# Side-chain swaps in a minibinder against a Flavobacterium DUF6265 protein

The binder covers a β-sheet face of a DUF6265 domain-containing protein from Flavobacterium. Aromatic and aliphatic side chains lie among small polar ones on the strands, and the adjoining loops carry several charged residues. The binder has 64 residues and meets this surface with two helices and a trailing loop. All structures and binding outcomes here are computational estimates, and none has been measured.

Target sequence: MRQFFLFSALSLLLFSCTNNSKNEKIKASEWLLGEWVNQSKEGIVSENWSQPNDSTLVAGSFFIKEKDTLHFENIALTEKDGELLYETTIQGQNDDKPIVFPLLSETENELVFENLQNDYPQKIKYQRNSKSVITISISGKQAKKVVSEQFKMTKIK

Starting binder: MTPKQEFFQRQRELLKQLADELEAAGDDQEKFIEIMQKYAAKLEAVELERIDANGGTLGLDQDN

The two are predicted to dock like this:
Amino acid sequence: MRQFFLFSALSLLLFSCTNNSKNEKIKASEWLLGEWVNQSKEGIVSENWSQPNDSTLVAGSFFIKEKDTLHFENIALTEKDGELLYETTIQGQNDDKPIVFPLLSETENELVFENLQNDYPQKIKYQRNSKSVITISISGKQAKKVVSEQFKMTKIK
Amino acid sequence: MTPKQEFFQRQRELLKQLADELEAAGDDQEKFIEIMQKYAAKLEAVELERIDANGGTLGLDQDN
């Protein structure tokens, strides 16, 4: 007669945490919130994240070189069915229709999104370097070569 | 012009104003940060208005 089987069952119950907490991936992404800038002689990159509701982060991202706006996109990060989706819309591209990048991988300090069906980029990475510094990387195949670009962003709000 | 394109046009106009203000501020870093923060708020307000007009959804594939 071994009563220690009840001890094992109790241990399993103590570890039975539901991973069903609402918006868990959005909450884990809240380090993106803020206003981020890269200033260089090549221009100004800005990306500004806010949270309109508990399941959604949104951003406006732009690149200004000299006196011209060279790039603007609207970004939405949503959690749907436990999956984090990165949607981006670039006016004047893809008939103003969004491109979706599902979450590929995540850590406490990194988010990677990927869409292998897109021409460029195919991968978008956010790295948390500190409370006030993030690195945004985009990469993919362009003209049959792997290309990557990287922006070190400093928080201004 | 579609409703989505009207919101995009408003954002383009804000970015042009942003670029003009940055030029006028020159090398003043304190003004640079103030201008960037002001226009971040203005651009966000346009996007949030677009989301609200679409019933609280992003509506990215519904604004044909």
């Amino acid at each position: 007669m071994r009563q220690f089987f009840l001890f094992s069952a109790l241990s399993l119950l103590l570890f039975s945490c539901t991973n069903n907490s609402k918006n868990e991936k959005i909450k884990a992404s809240e380090w993106l919130l803020g206003e981020w800038v890269n200033q260089s002689k090549e221009g100004i990159v800005s990306e500004n994240w806010s949270q309109p509701n508990d399941s959604t982060l949104v951003a406006g991202s732009f690149f200004i070189k000299e006196k011209d706006t060279l790039h603007f996109e609207n970004i939405a990060l949503t959690e749907k069915d436990g999956e984090l989706l990165y949607e981006t819309t670039i006016q004047g591209q893809n008939d103003d229709k969004p491109i979706v990048f599902p979450l590929l991988s995540e850590t406490e300090n990194e988010l990677v999104f990927e869409n292998l069906q897109n021409d460029y980029p195919q991968k978008i990475k956010y790295q948390r370097n500190s409370k006030s510094v993030i690195t945004i990387s985009i990469s993919g195949k362009q003209a049959k070569k792997v290309v990557s670009e990287q922006f070190k962003m400093t928080k201004i709000k | 012009m579609t409703p989505k394109q009207e919101f995009f046009q408003r954002q383009r106009e804000l970015l042009k104003q942003l670029a003009d203000e940055l030029e006028a501020a020159g090398d003043d870093q304190e003004k640079f940060i103030e201008i960037m923060q002001k226009y971040a708020a203005k651009l966000e307000a346009v996007e949030l208005e677009r989301i609200d007009a679409n019933g609280g959804t992003l509506g990215l594939d519904q604004d044909n």

## Q29L + M36S

On binder helix 2, Gln29 hydrogen-bonds to target Gln39, and Met36 rests against target Ile44 and Phe62. The mutant is predicted to be very harmful and has no reliable placement on the target. Serine is probably too small and polar to cover that hydrophobic patch, although the two effects cannot be separated.

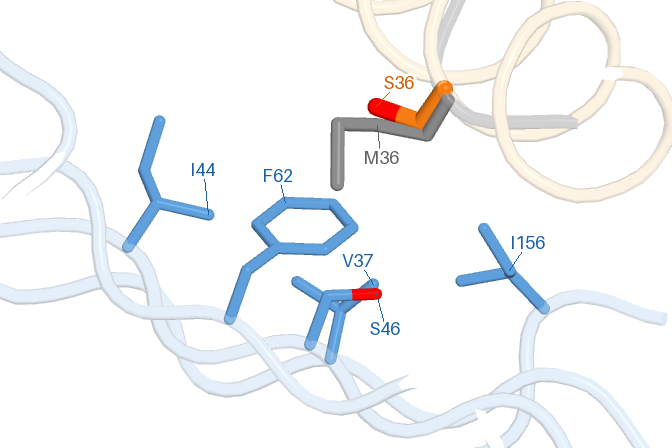
M36S, laid onto the earlier design's pose near target Ile44 and Phe62, with the old side chain gray, the new one orange and target residues blue. The close-ups each come from a single predicted structure, whose polar contacts are dashed; the discussion ignores those that don't recur across predictions.

## E23D + I33F

Binder Glu23 forms a salt bridge with target Lys67, and binder Ile33 touches target Ile156. Relative to the starting design, these swaps are expected to hurt badly. The binding mode becomes uncertain, leaving no contacts to explain the loss.

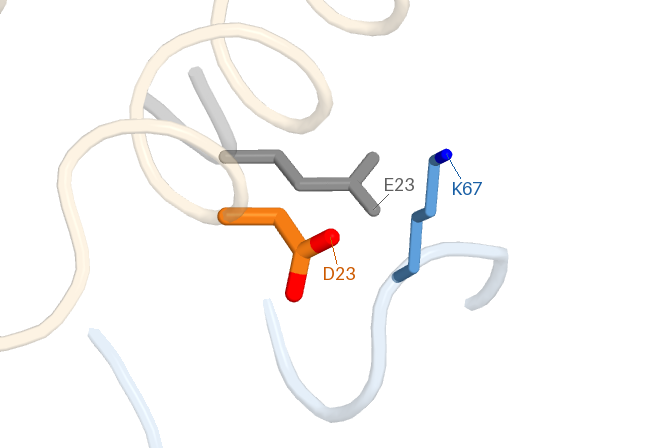
E23D beside target Lys67.

## Q29L + L60N

Binder Gln29 bonds to target Gln39, while Leu60 in the binder's loop lies against target Glu87. Replacing both is predicted to impair binding severely. Leu29 only grazes Gln39, and Asn60 finds no lasting partner. Binder Leu22 gains contacts, but Leu15 leaves target Phe62 and Thr69, and Leu18 leaves target Ile64, suggesting that helix 1 sits less well on the sheet.

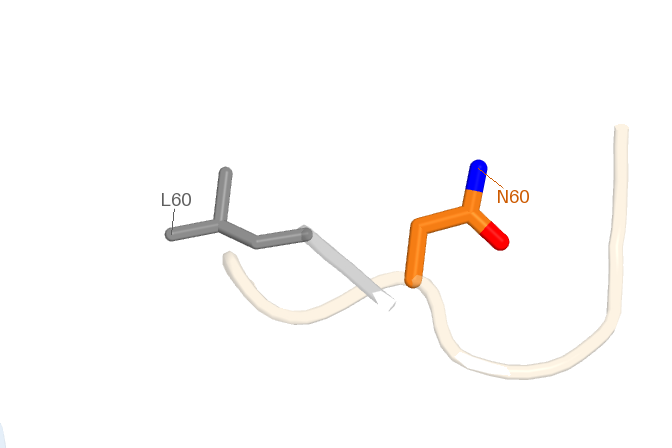
L60N, with the old binder laid onto the new pose and no target residue close enough to draw.

## R12Q + Q29M

Binder Arg12 and Gln29 hydrogen-bond to target Gln91 and Gln39, respectively. This pair of swaps is predicted to be strongly harmful. No dependable complex emerges, and the cause remains unclear.

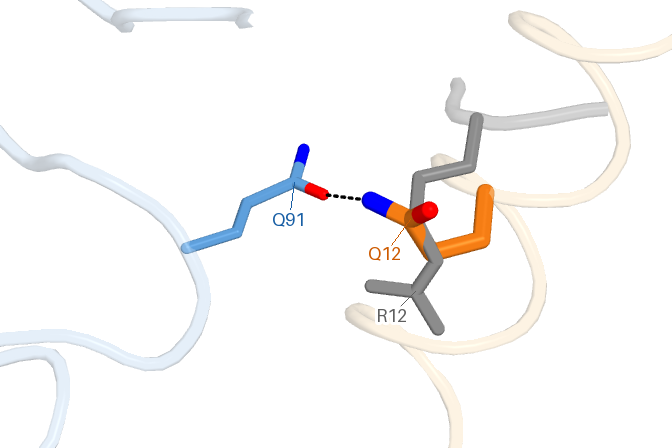
R12Q beside target Gln91.

## F32E + A40L

Binder Phe32 covers target Val37, Gln39 and Ile44, and binder Ala40 sits against target Glu35 and Asn48. The swaps are expected to hurt greatly, and the binder's position is unresolved. Glutamate may bury a charge against nonpolar side chains, while leucine may crowd a space that suits alanine.

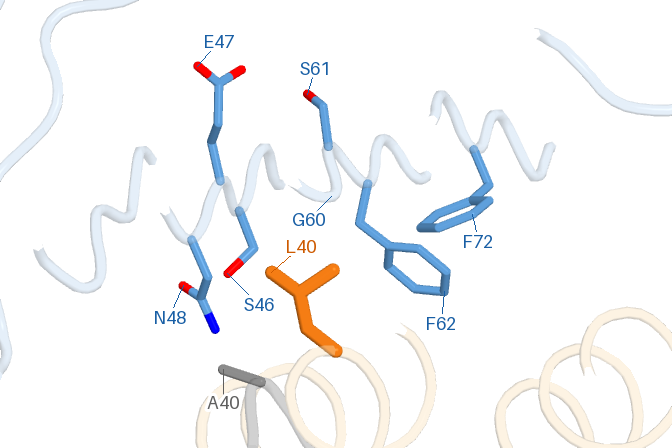
A40L among target Ser46, Asn48, Phe62 and Phe72.

## L15I + Q37M

Binder Leu15 nestles against target Phe62, Thr69 and Phe72. Binder Gln37 hydrogen-bonds to the backbone of target Ile156 and touches Lys157. The mutant is predicted to impair binding sharply and cannot be placed with confidence. Methionine cannot donate that hydrogen bond, and β-branched isoleucine may fit the aromatic patch poorly.

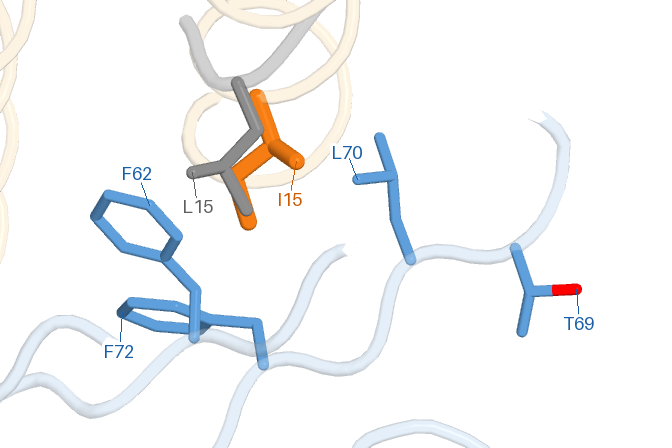
L15I near target Phe62, Thr69, Leu70 and Phe72.

## F32L + Q37N

These swaps shrink binder Phe32, which lies over target Val37 and Ile44, and binder Gln37, which reaches the target backbone at Ile156. They are predicted to be very harmful. Without a trustworthy structure the reason is tentative, but both sites may need reach as well as the appropriate polarity.

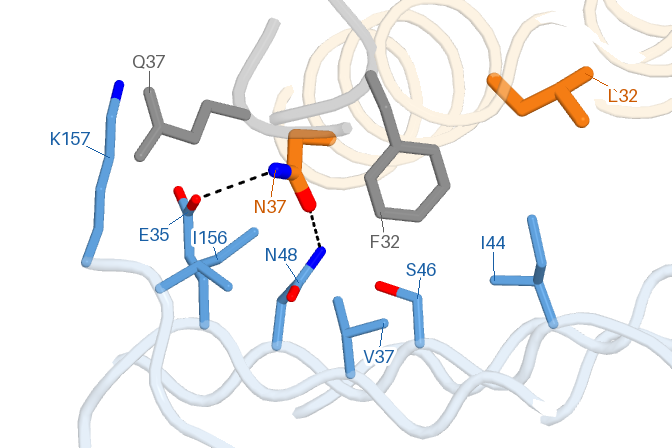
Q37N and F32L near target Val37, Ile44, Ile156 and Lys157.

## K4R + L15Y

Binder Lys4 hydrogen-bonds to the backbone of target Asp96, and binder Leu15 meets target Phe62 and Phe72. The mutant is expected to hurt severely, so the starting sequence remains the best design so far. No clear binding mode appears. Tyrosine may be too bulky here, though arginine could also contribute.

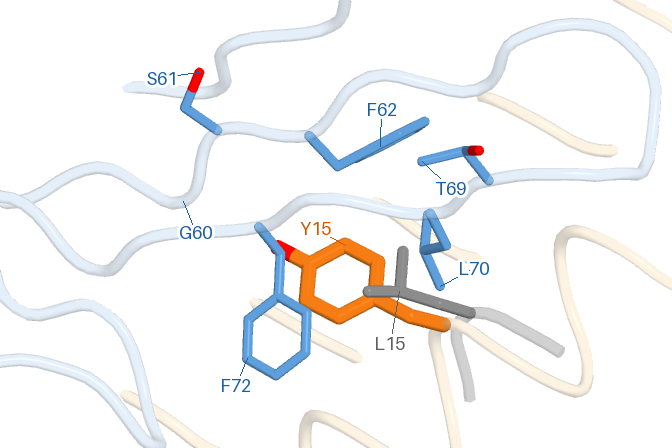
L15Y near target Phe62, Thr69, Leu70 and Phe72.

## R12E + D63N

Binder Arg12 hydrogen-bonds to target Gln91, whereas Asp63 in the binder's loop has no stable target contact. The pair is predicted to be helpful, and this mutant becomes the best design so far. Glu12 only brushes Gln91, and Asn63 has no steady partner. Elsewhere, binder Asp20 gains a salt bridge to target Lys67, and binder Leu43 reaches target Phe72. The benefit may be indirect, and the Arg12 hydrogen bond appears dispensable.

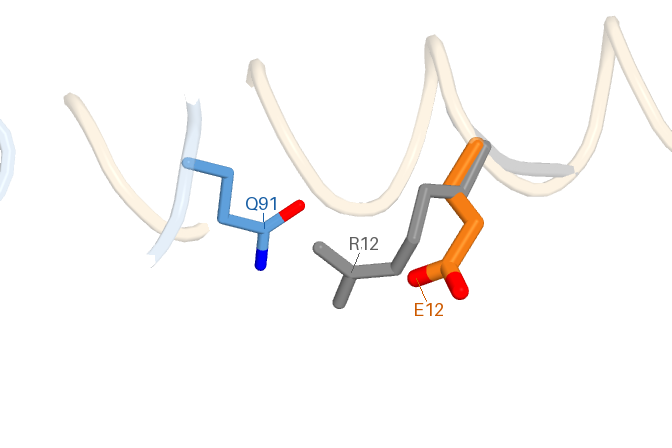
R12E beside target Gln91.

## E47I + E49D

On binder helix 2, Glu47 lies against target Asn74, while Glu49 makes no consistent contact. These swaps are expected to help and are carried forward. Ile47 settles on target Val58, plausibly a good match between nonpolar side chains, although its effect is not isolated. Asp49 stays unengaged. Binder Phe7, Ala19 and Ile51 gain contacts with target Asn74, Lys67 and Pro52, respectively, while binder Leu43 and Leu58 lose theirs with target Phe72 and Thr56.

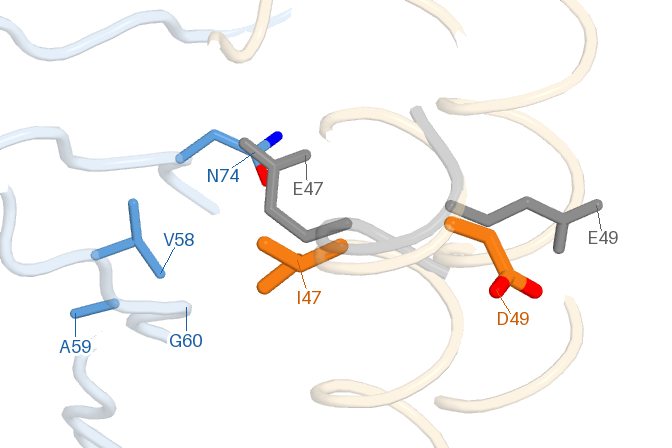
E47I and E49D, with target Val58 and Asn74.

## F32Y + N63Y

Binder Phe32 covers target Val37, Gln39 and Ile44, and binder Asn63 now skims target Asp95 and Lys97. Two tyrosines here are predicted to impair binding greatly. Tyr32 keeps only a faint contact with Ile44, and Tyr63 has no lasting one. Binder Leu15 and Leu18 shift from target Phe62 and Ile64, respectively, toward Leu70. The added hydroxyl at position 32 may fit poorly and displace the binder.

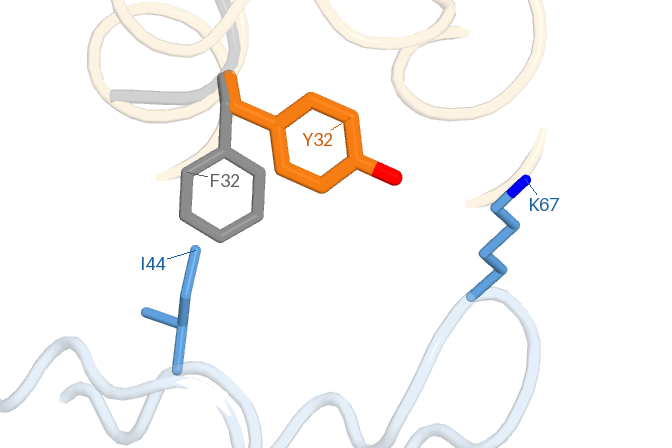
F32Y, with the old binder laid onto the new pose, near target Ile44 and Lys67.

## E23D + I33F

In the best design so far, Glu23 pairs with target Lys67, and Ile33 scarcely reaches target Ile156. The swaps are predicted to improve binding and are kept. Asp23 preserves the salt bridge, and the larger Phe33 rests on Ile156, perhaps closing a gap. The backbone of binder Gly56 gains a hydrogen bond to target Asn53, while binder Gln29 loses its bond to target Gln39. The same pair is predicted to be very harmful in the starting design, so its value seems to depend on the surrounding sequence.

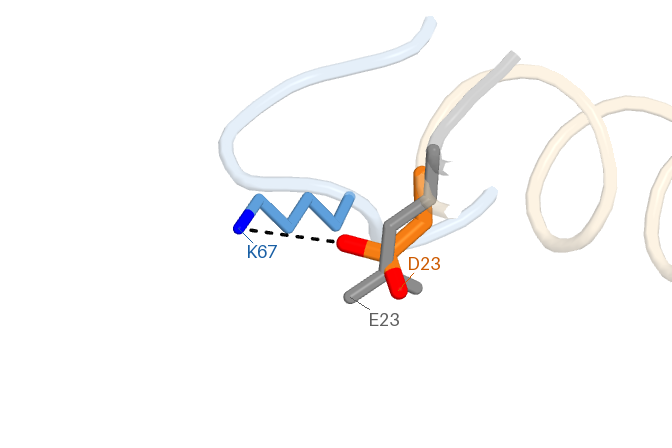
E23D beside target Lys67.

## Q11Y + I47K

Binder Gln11 touches target Phe72 and hydrogen-bonds to Asn74, and binder Ile47 contacts target Val58. This mutant is expected to hurt considerably. Tyr11 retains the Phe72 contact without the hydrogen bond, and Lys47 brings a charged side chain against nonpolar Val58. Either could be costly. Binder Lys4 and Phe8 also lose their packing against target Asp96, and binder Asp23 loses its salt bridge.

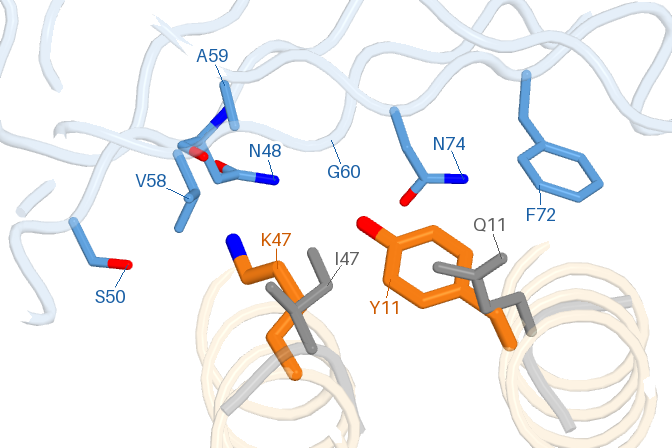
I47K and Q11Y near target Val58, Phe72 and Asn74.

## I47V + L48R

Binder Ile47 and Leu48 cover target Val58 and Pro52, respectively. Swapping both is predicted to be highly harmful. Val47 only grazes target Val58 and Asn74, and Arg48 has no stable partner. The lost nonpolar packing probably outweighs a new backbone hydrogen bond from binder Asp61 to target Lys97.

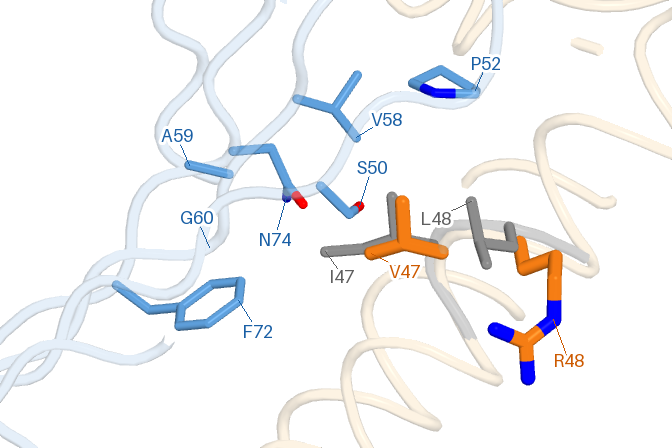
I47V and L48R near target Pro52, Val58 and Asn74.

## Q11A + D61I

Binder Gln11 engages target Phe72 and Asn74, while binder Asp61 lightly touches target Lys97 and Pro98. The mutant is predicted to impair binding severely, and its placement is uncertain. Alanine cannot make the Asn74 hydrogen bond, which tyrosine also loses, but the loop swap may share responsibility.

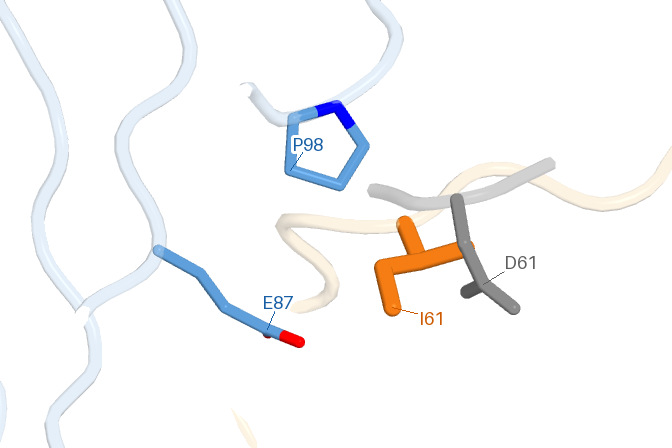
D61I near target Glu87 and Pro98.

## F8L + E44K

Binder Phe8 lies against target Gln91 and Asp96, and binder Glu44 contacts target Ser50. The swaps are expected to hurt badly and yield no reliable complex. Leucine may cover the target loop less fully than the ring does, and the charge reversal may add to the loss.

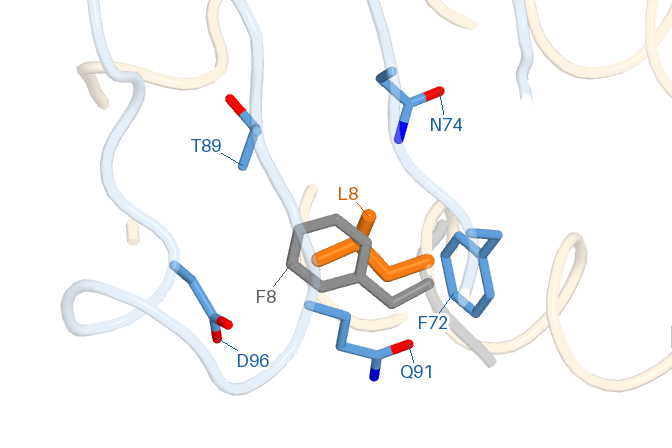
F8L near target Thr89, Gln91 and Asp96.

## The final design and what the target favors

The best design overall carries R12E + D63N, E47I + E49D and E23D + I33F. Together they are predicted to improve binding greatly over the start, with a confidently modelled interface.

Final binder: MTPKQEFFQRQEELLKQLADELDAAGDDQEKFFEIMQKYAAKLEAVILDRIDANGGTLGLDQNN

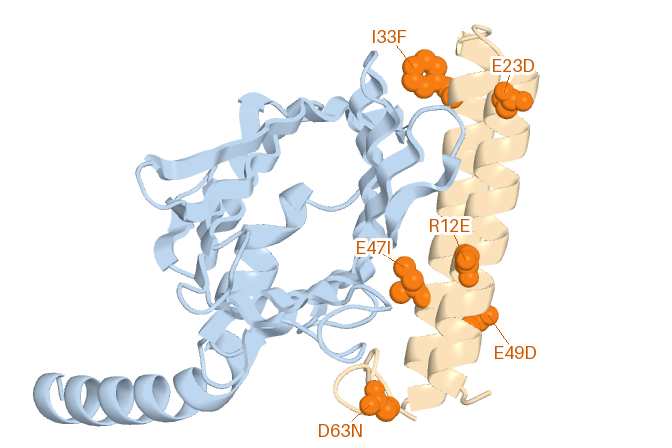
The final complex, with the target pale blue, the binder pale orange and side chains that differ from the start as orange spheres.

The predictions favor a broad hydrophobic face fitted closely to the sheet. Binder Leu15, Leu18, Met36 and Leu43 surround target Phe62. At one end of helix 2, binder Phe32 covers target Val37 and Ile44, and binder Phe33 meets target Ile156. At the other, binder Ile47, Leu48 and Ile51 supply large aliphatic side chains for target Val58 and Pro52. Binder Phe8 presents an aromatic ring to the target loop at Gln91.

Around this face, the favored design keeps polar groups of suitable reach: Lys4 for the target backbone at Asp96, Gln11 for target Asn74, Gln37 for the target backbone at Ile156, and an acid at position 23 for target Lys67. The hydrogen bonds from binder positions 12 and 29 appear optional.

The predictions disfavor mutants that put charge against the nonpolar patches at binder positions 32, 47 and 48, shrink positions 8, 32, 36 or 47, reshape Leu15 or Phe32, or replace Gln11 or Gln37. Because every swap comes with a partner, these preferences are inferences, and they may shift as the rest of the binder changes.